Reading the interface of a minibinder and a fungal MPN domain

The surface this binder covers is a patch of helices and adjoining loops, where exposed hydrophobic side chains lie among charged ones. It belongs to an MPN domain-containing protein from Trichosporon asahii var. asahii. Every structure and outcome here comes from computation, and no affinity has been measured.

Target: MSVTLSASAYTLPLLHAARHPASTVLGLLLARGAEIVEALPILHRYASLSLTIDTALRFVRAHAKDNGLTIAGVYIANEDGSTKVPRVAERLLETIRKENPSTIGLVLDNSKLGTSEPIYVSAAQVTFPSQAECEKAIQAVKKGGAHKSLVDFDDYMDDSNSDWPENMQAKKALA

Starting binder, 63 residues: SSSRRARSIIQIFRETQEEVIESGDPDDVKFFLDLLNSFMNSKSEEVREKAKSYREFMLALVS

Backbone model:
């Protein structure tokens, strides 16, 4: 059974990576049924502390419950552009898969950014947005600068008045 | 919704404190104090007051 990735959930991990081009970024994907409808940016500072990830999960579980969503994926964009899944992401996937075995890993493949292909790779079967929607995601970075207002959990730890997890400013720029 | 979000945040403070006290790791204590500091200027009075209270307790405990 495949999972469908919404245009928003396709675009936000790219914004996260573009906001922090010299860093590995990681985040969570939330679904309603078989559709992943939200991406929540988590890290841009490579966390060595498991408590950071555990605490982020507590906030995300509360958000998901309030919105009738489930945690359904982990996304990664590596600083070196590779498609390897880092150890921290593997452990996070293992943790989430205890509750949701269908949880997917989604990795940004930098070699695809200049192509007409969807920009992510996954071991799971993923139905990506239309080619037009995928191109809009690229243009949101190149022309719109939508990534410049994106905040993640690392930013929330600096100031909880940051617009995380909602990211309404970044989302408005995608319109 | 804002009161629900405040209650969820406060529950996270309680759960995280329990974990930090159990571990006894100074790095976990620092992380928790950083978390509480991020809420010290929260727009929610309830969250601000609880963040201050948890912070005062934690500092007293580790002094």
């Amino acid at each position: 059974m495949s999972v469908t990735l919404s245009a928003s959930a396709y675009t936000l991990p790219l914004l996260h990576a573009a906001r922090h081009p010299a860093s590995t970024v990681l985040g969570l994907l939330l679904a309603r049924g078989a559709e992943i409808v939200e991406a929540l940016p988590i890290l841009h500072r490579y966390a060595s502390l498991s408590l950071t990830i555990d605490t982020a999960l507590r906030f995300v579980r509360a958000h998901a419950k309030d919105n009738g969503l489930t945690i359904a994926g982990v996304y990664i964009a590596n600083e070196d552009g590779s498609t390897k899944v880092p150890r921290v992401a593997e452990r996070l996937l293992e943790t989430i898969r205890k509750e949701n075995p269908s949880t997917i890993g989604l990795v940004l493949d930098n070699s695809k950014l200049g192509t007409s292909e969807p920009i992510y790779v996954s071991a799971a079967q993923v139905t990506f947005p239309s080619q037009a929607e995928c191109e809009k995601a690229i243009q949101a970075v190149k022309k719109g600068g939508a990534h410049k207002s994106l905040v993640d959990f690392d930013d929330y730890m600096d100031d909880s008045n940051s617009d995380w997890p909602e990211n309404m400013q970044a989302k408005k720029a995608l319109a | 919704s804002s009161s629900r979000r405040a209650r969820s945040i406060i529950q996270i403070f309680r759960e995280t404190q329990e974990e930090v006290i159990e571990s006894g790791d100074p790095d976990d204590v620092k992380f928790f104090l950083d978390l509480l500091n991020s809420f010290m200027n929260s727009k929610s009075e309830e969250v601000r007051e609880k963040a201050k209270s948890y912070r005062e307790f934690m500092l007293a405990l580790v002094s």

Binder helix 1 lays I12 against target R58 and F59, with E15, T16 and E19 also engaging R58. Helix 2 sets F31, L35 and F39 against a stretch including target L51, F59 and M157. Below, residues numbered 49 or higher are the target's unless stated otherwise. Each round mutates the parent, the best design so far.

Round 1. Is the variant with binder mutations E19Q and R55K predicted to bind more strongly or more weakly than the starting design?

Result: Much more strongly. In helix 1, E19 forms a salt bridge with target R58 but sits beside the like charge of D54. Neutral Q19 hydrogen bonds to both and still packs on L51. Binder position 55, in helix 3, makes no lasting contact either way, so relieved repulsion is the likely explanation, though the mutations are not separated. Both enter the new parent.

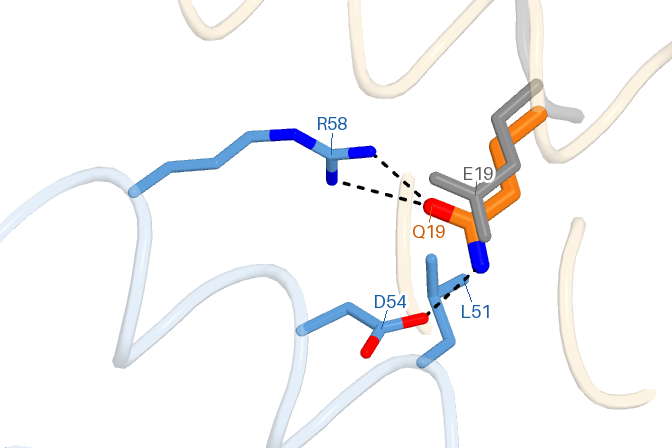
E19Q with target L51, D54 and R58; close-ups show old side chains in gray, new ones in orange and target residues in blue. Each close-up shows one of several predicted models, with close polar atoms joined by dashes; only those that persist from model to model count as bonds in the text.

Round 2. How should the Q19I, D28S, K43M variant rank against the parent in predicted binding?

Result: Far below it. Isoleucine cannot make Q19's hydrogen bonds and only grazes target L51 and R58, while the shorter S28 in helix 2 loses its packing on L51. M43 makes a backbone hydrogen bond to N161, but the losses around L51 probably outweigh it. The parent stays.

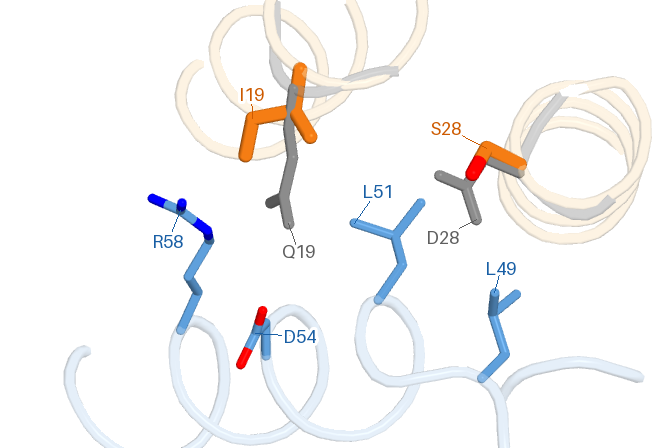
Q19I and D28S with target L49, L51, D54 and R58.

Round 3. By the computed estimate, do T16E and D34F strengthen, weaken or preserve binding?

Result: They weaken it greatly. E16 replaces threonine's hydrogen bond to target R58 with a salt bridge and reaches T55, and F34 now packs on M157. However, E15 loses its packing on R58, and Q19 loses its L51 packing and D54 hydrogen bond. The longer glutamate may unsettle its neighbors. Neither mutation is kept.

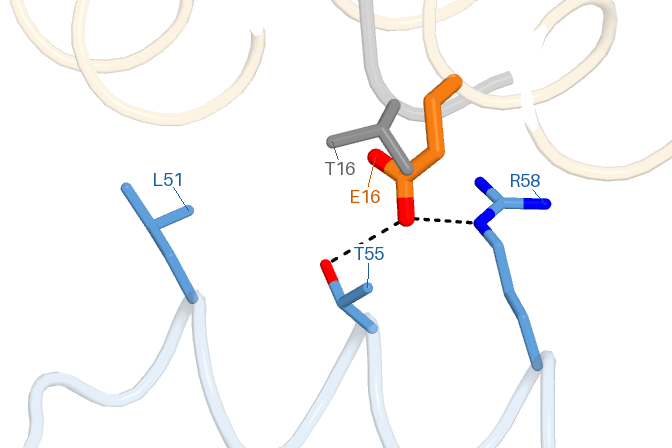
T16E with target L51, T55 and R58.

Round 4. Is the R4K, F31P, F39W variant expected to gain or lose affinity?

Result: It is expected to lose a great deal, and no reliable bound structure emerges. In the parent, R4 pairs with target D66, F31 covers L51, T52, T55 and M157, and F39 meets F59, Y156 and S160. Proline removes a broad aromatic contact and may distort helix 2, although the other mutations could contribute.

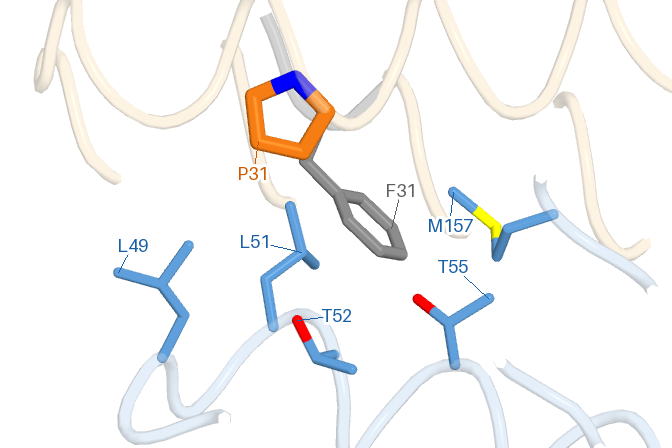
F31P, overlaid on the parent's pose, with target L49, L51, T52, T55 and M157.

Round 5. Do R5I, L35Y and S38D make a stronger or a weaker predicted binder?

Result: A much weaker one, with no dependable pose. Isoleucine cannot reproduce R5's bonds to target W164 and E166. Tyrosine adds bulk where L35 meets F59 and M157, and D38 would put a negative charge near D158 and D159. Any of these could be responsible.

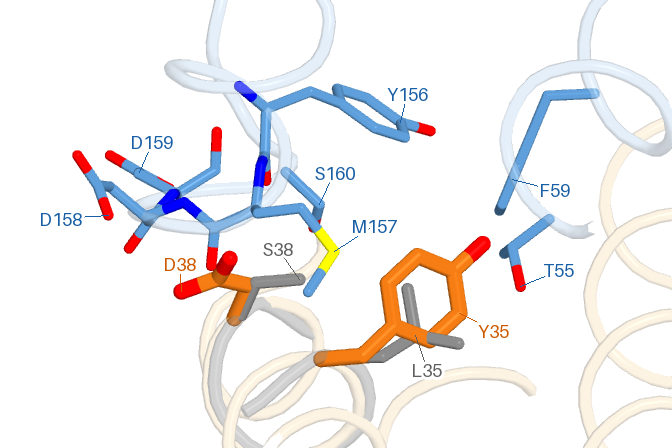
S38D and L35Y, overlaid on the parent's pose, with target T55, F59 and Y156 through S160.

Round 6. Where does the V20A, S38T, S42D variant rank against the parent in the predictions?

Result: Above it. Near the end of helix 2, S38 hydrogen bonds to target Y156 and S160; T38 instead bonds to the M157 backbone and packs along M157 through S160. In the following loop, D42 turns a glancing contact into a hydrogen bond with S160. Position 20 only brushes L51 before and after. R5 also moves from W164 and E166 to the S160 backbone. A closer fit around S160 plausibly explains the gain, but no single mutation can be credited. All three carry forward.

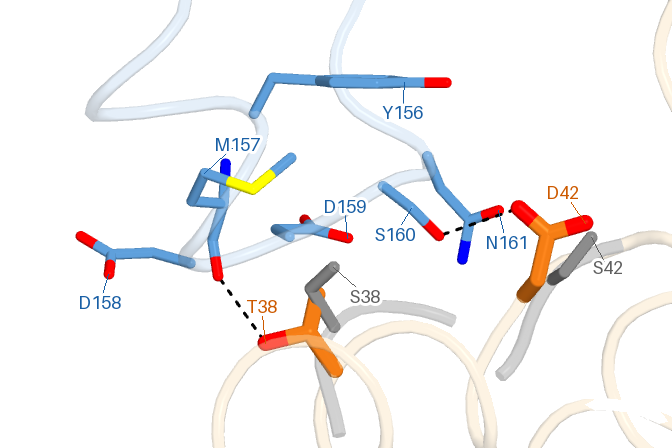
S38T and S42D with target Y156 through N161.

Round 7. What is the best estimate for T16E, Q19W and A20V: is binding strengthened, weakened or preserved?

Result: Greatly weakened, by this estimate. E16 again pairs with target R58, and E15 again loses its packing there. Bulky W19 hardly reaches L51 and R58 and gives up glutamine's hydrogen bonds, while V20 has no lasting contact. The new salt bridge apparently cannot compensate, and the round 6 parent stays.

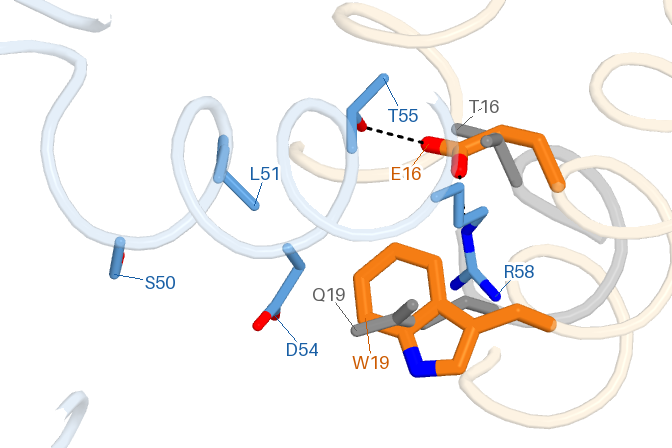
T16E and Q19W with target S50, L51, D54, T55 and R58.

Round 8. Are R5E, E15A and L35I likely to raise or lower modelled affinity?

Result: Likely to lower it sharply; the complex cannot be modelled with confidence. E5 reverses the charge of an arginine that bonds to the target S160 backbone, in an acidic neighborhood. A15 cannot form the salt bridge to R58, and I35 reshapes the contact with M157. Their separate costs are unknown.

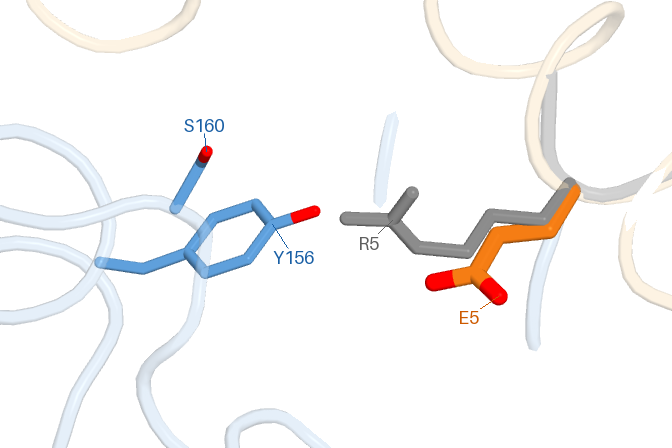
R5E, overlaid on the parent's pose, with target Y156 and S160.

Round 9. Is the I12W, D42H variant a stronger or a weaker binder than the parent in the model?

Result: A far weaker one, whose placement is uncertain. I12 packs against target R58 and F59, where tryptophan may be too large. Histidine also replaces the aspartate that hydrogen bonds to S160.

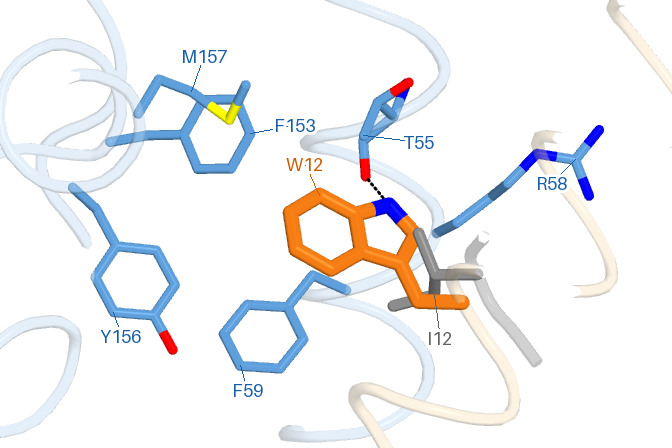
I12W with target T55, R58, F59, F153, Y156 and M157.

Round 10. How should I12W combined with D28L rank in predicted binding?

Result: Far below the parent, again without a trustworthy pose. Leucine might seem a natural replacement for D28 against target L51, yet the pair fares poorly. The mutation shared with round 9 casts suspicion on W12, without isolating it.

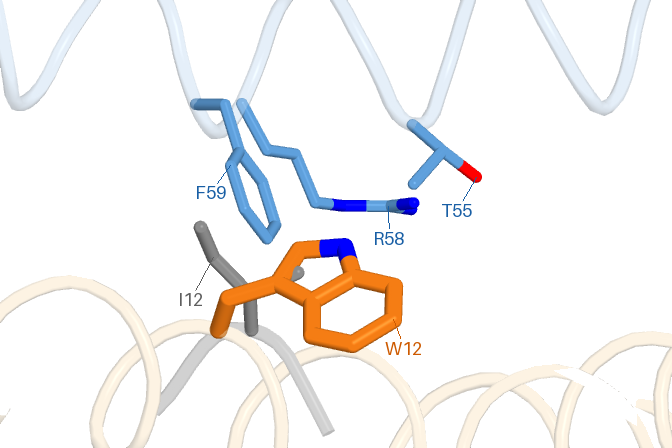
I12W with target T55, R58 and F59.

Round 11. Are I12G and K43H estimated to strengthen, weaken or preserve binding?

Result: To weaken it greatly, leaving no credible docked structure. Glycine removes the side chain that packs on target R58 and F59, and it also disfavors helices. K43 bonds to N161 through its backbone, which histidine could do too, so position 12 is the likelier cause.

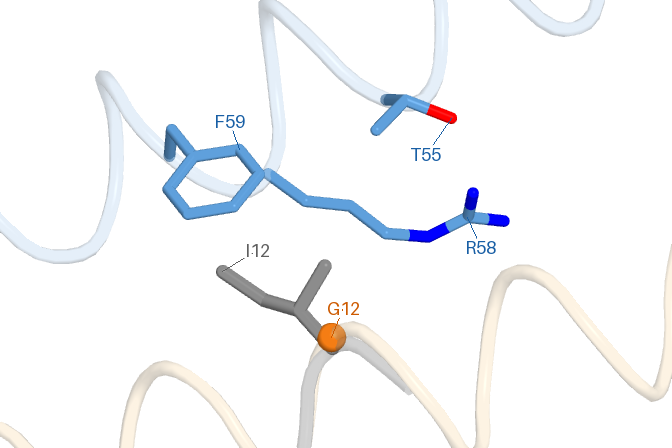
I12G, overlaid on the parent's pose, with target T55, R58 and F59.

Round 12. Should the R5H, S8D, K43A variant be expected to gain or lose affinity?

Result: A large loss is expected. H5 trades the hydrogen bond to target S160 for one to D66, and A43 keeps the backbone bond to N161. In helix 1, D8 packs on A62, which serine only skims, but brings its charge close to D66. R4's salt bridge to D66 disappears, suggesting that the added acid disturbs this end of the interface.

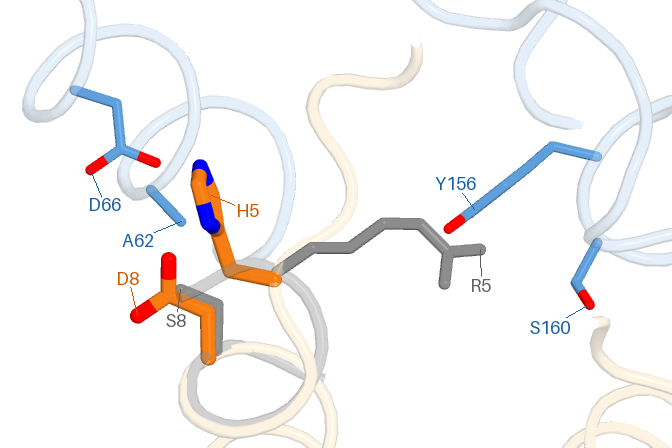
R5H and S8D with target A62, D66, Y156 and S160.

Round 13. Do R5K, D28E and N41D give stronger or weaker predicted binding?

Result: Much weaker. K5 exchanges the S160 hydrogen bond for a salt bridge with target E166, E28 still packs on L51, and D41 keeps the backbone bond to N161. Elsewhere, T16 and Q19 lose their packing on L51, and T16 its bond to R58. The contacts at the mutated positions do not explain this loosening.

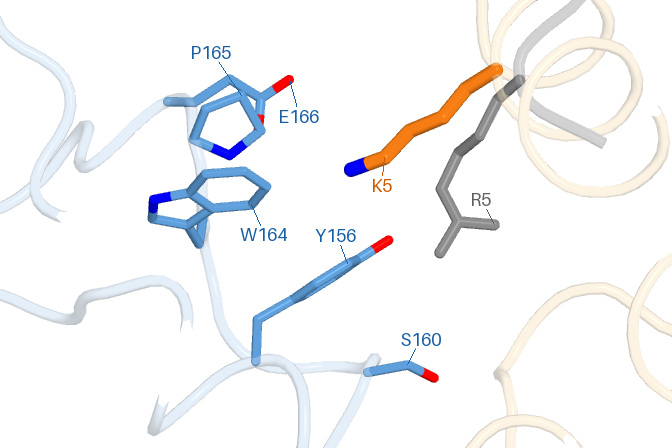
R5K with target Y156, S160, W164, P165 and E166.

Round 14. Where should the predictions place the A20M, F39L, K43G variant relative to the parent?

Result: Far below it, with no convincing binding arrangement. F39 spans target F59, Y156, M157 and S160, and the smaller leucine probably covers less. M20 adds bulk near L51, and G43 may make the loop by N161 more flexible.

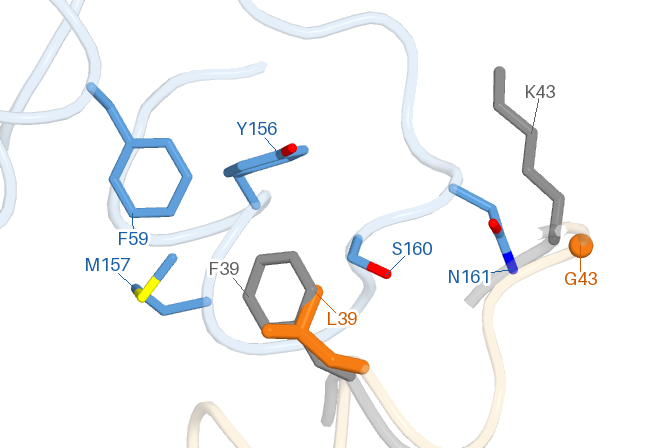
F39L and K43G, overlaid on the parent's pose, with target F59, Y156, M157, S160 and N161.

Round 15. Do R5K, F31Y and F39Q strengthen, weaken or preserve binding, as computed?

Result: They weaken it greatly. Y31 keeps phenylalanine's contacts and adds target M157, but K5 finds no stable partner. Q39 hydrogen bonds to Y156 while surrendering the ring's packing, and N41 loses its bond to N161. As in round 14, the missing aromatic ring at 39 is a plausible cause.

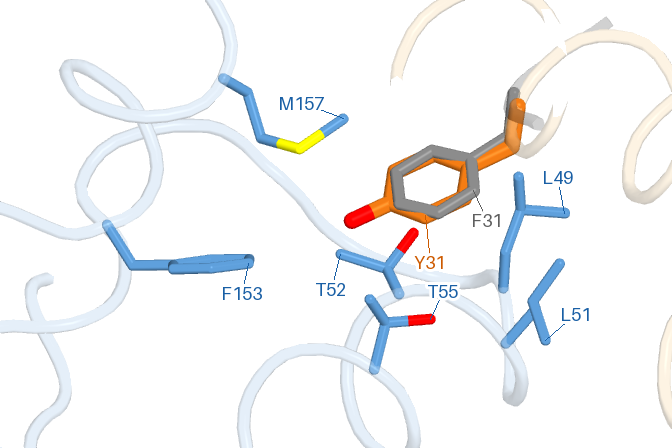
F31Y with target L49, L51, T52, T55, F153 and M157.

Round 16. Is the F31M, L35N variant likely to gain or lose predicted affinity?

Result: Likely to lose much of it, and its pose is unresolved. Flexible methionine replaces the ring on target L51, T52 and T55, and polar asparagine replaces the leucine on M157. Together they probably erode the hydrophobic face of helix 2.

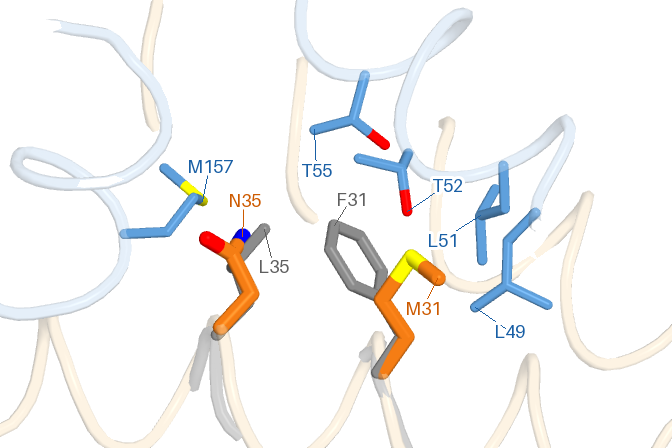
F31M and L35N, overlaid on the parent's pose, with target L49, L51, T52, T55 and M157.

Round 17. Is the S8M, L35Y, N41K variant predicted to be a stronger or a weaker binder?

Result: A much weaker one. M8 now packs on target F59 and A62, Y35 reaches T55 and F59 as well as M157, and K41 retains the backbone bond to N161. Yet F39 loses F59. The larger side chains may crowd it out, so added contacts need not mean a better fit.

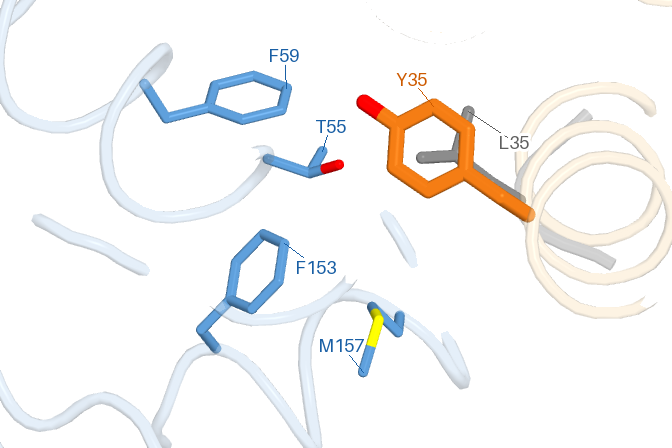
L35Y with target T55, F59, F153 and M157.

The best design overall is the round 6 variant, carrying binder mutations E19Q, V20A, S38T, S42D and R55K. Its interface is modelled confidently, and its predicted binding is far better than that of the starting design.

Final binder: SSSRRARSIIQIFRETQEQAIESGDPDDVKFFLDLLNTFMNDKSEEVREKAKSYKEFMLALVS

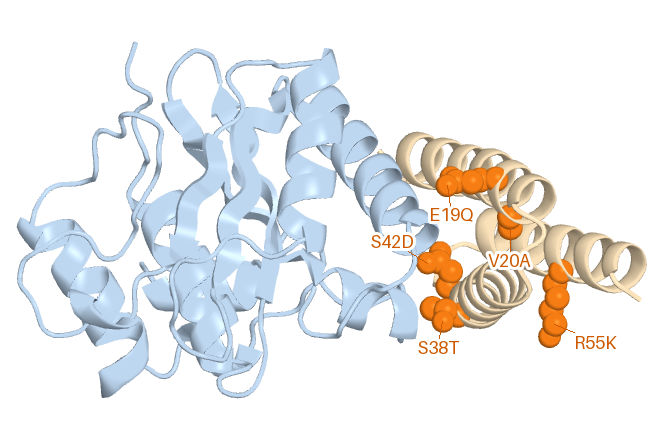
The final complex, with the target in pale blue, the binder in pale orange and side chains that differ from the start as orange spheres.

Because mutations come in groups, preferences at single positions are inferences. The predictions favor a fitted hydrophobic center on the binder: I12 against target R58 and F59, an aromatic ring at 31 over L51, T52 and T55, L35 on M157, and F39 across F59 and Y156. Around it they favor neutral Q19 bridging D54 and R58, E15 and compact T16 engaging R58, D28 against L51, and R4 paired with D66. At target M157 through N161, they favor T38, D42 and R5, with backbone bonds from binder positions 41 and 43.

The predictions argue against acids at binder positions 8 and 19, beside target D66 and D54, and against glutamate at 16. They also disfavor losing the rings at 31 and 39, removing the side chain at 12, and adding bulk at 12 or 35.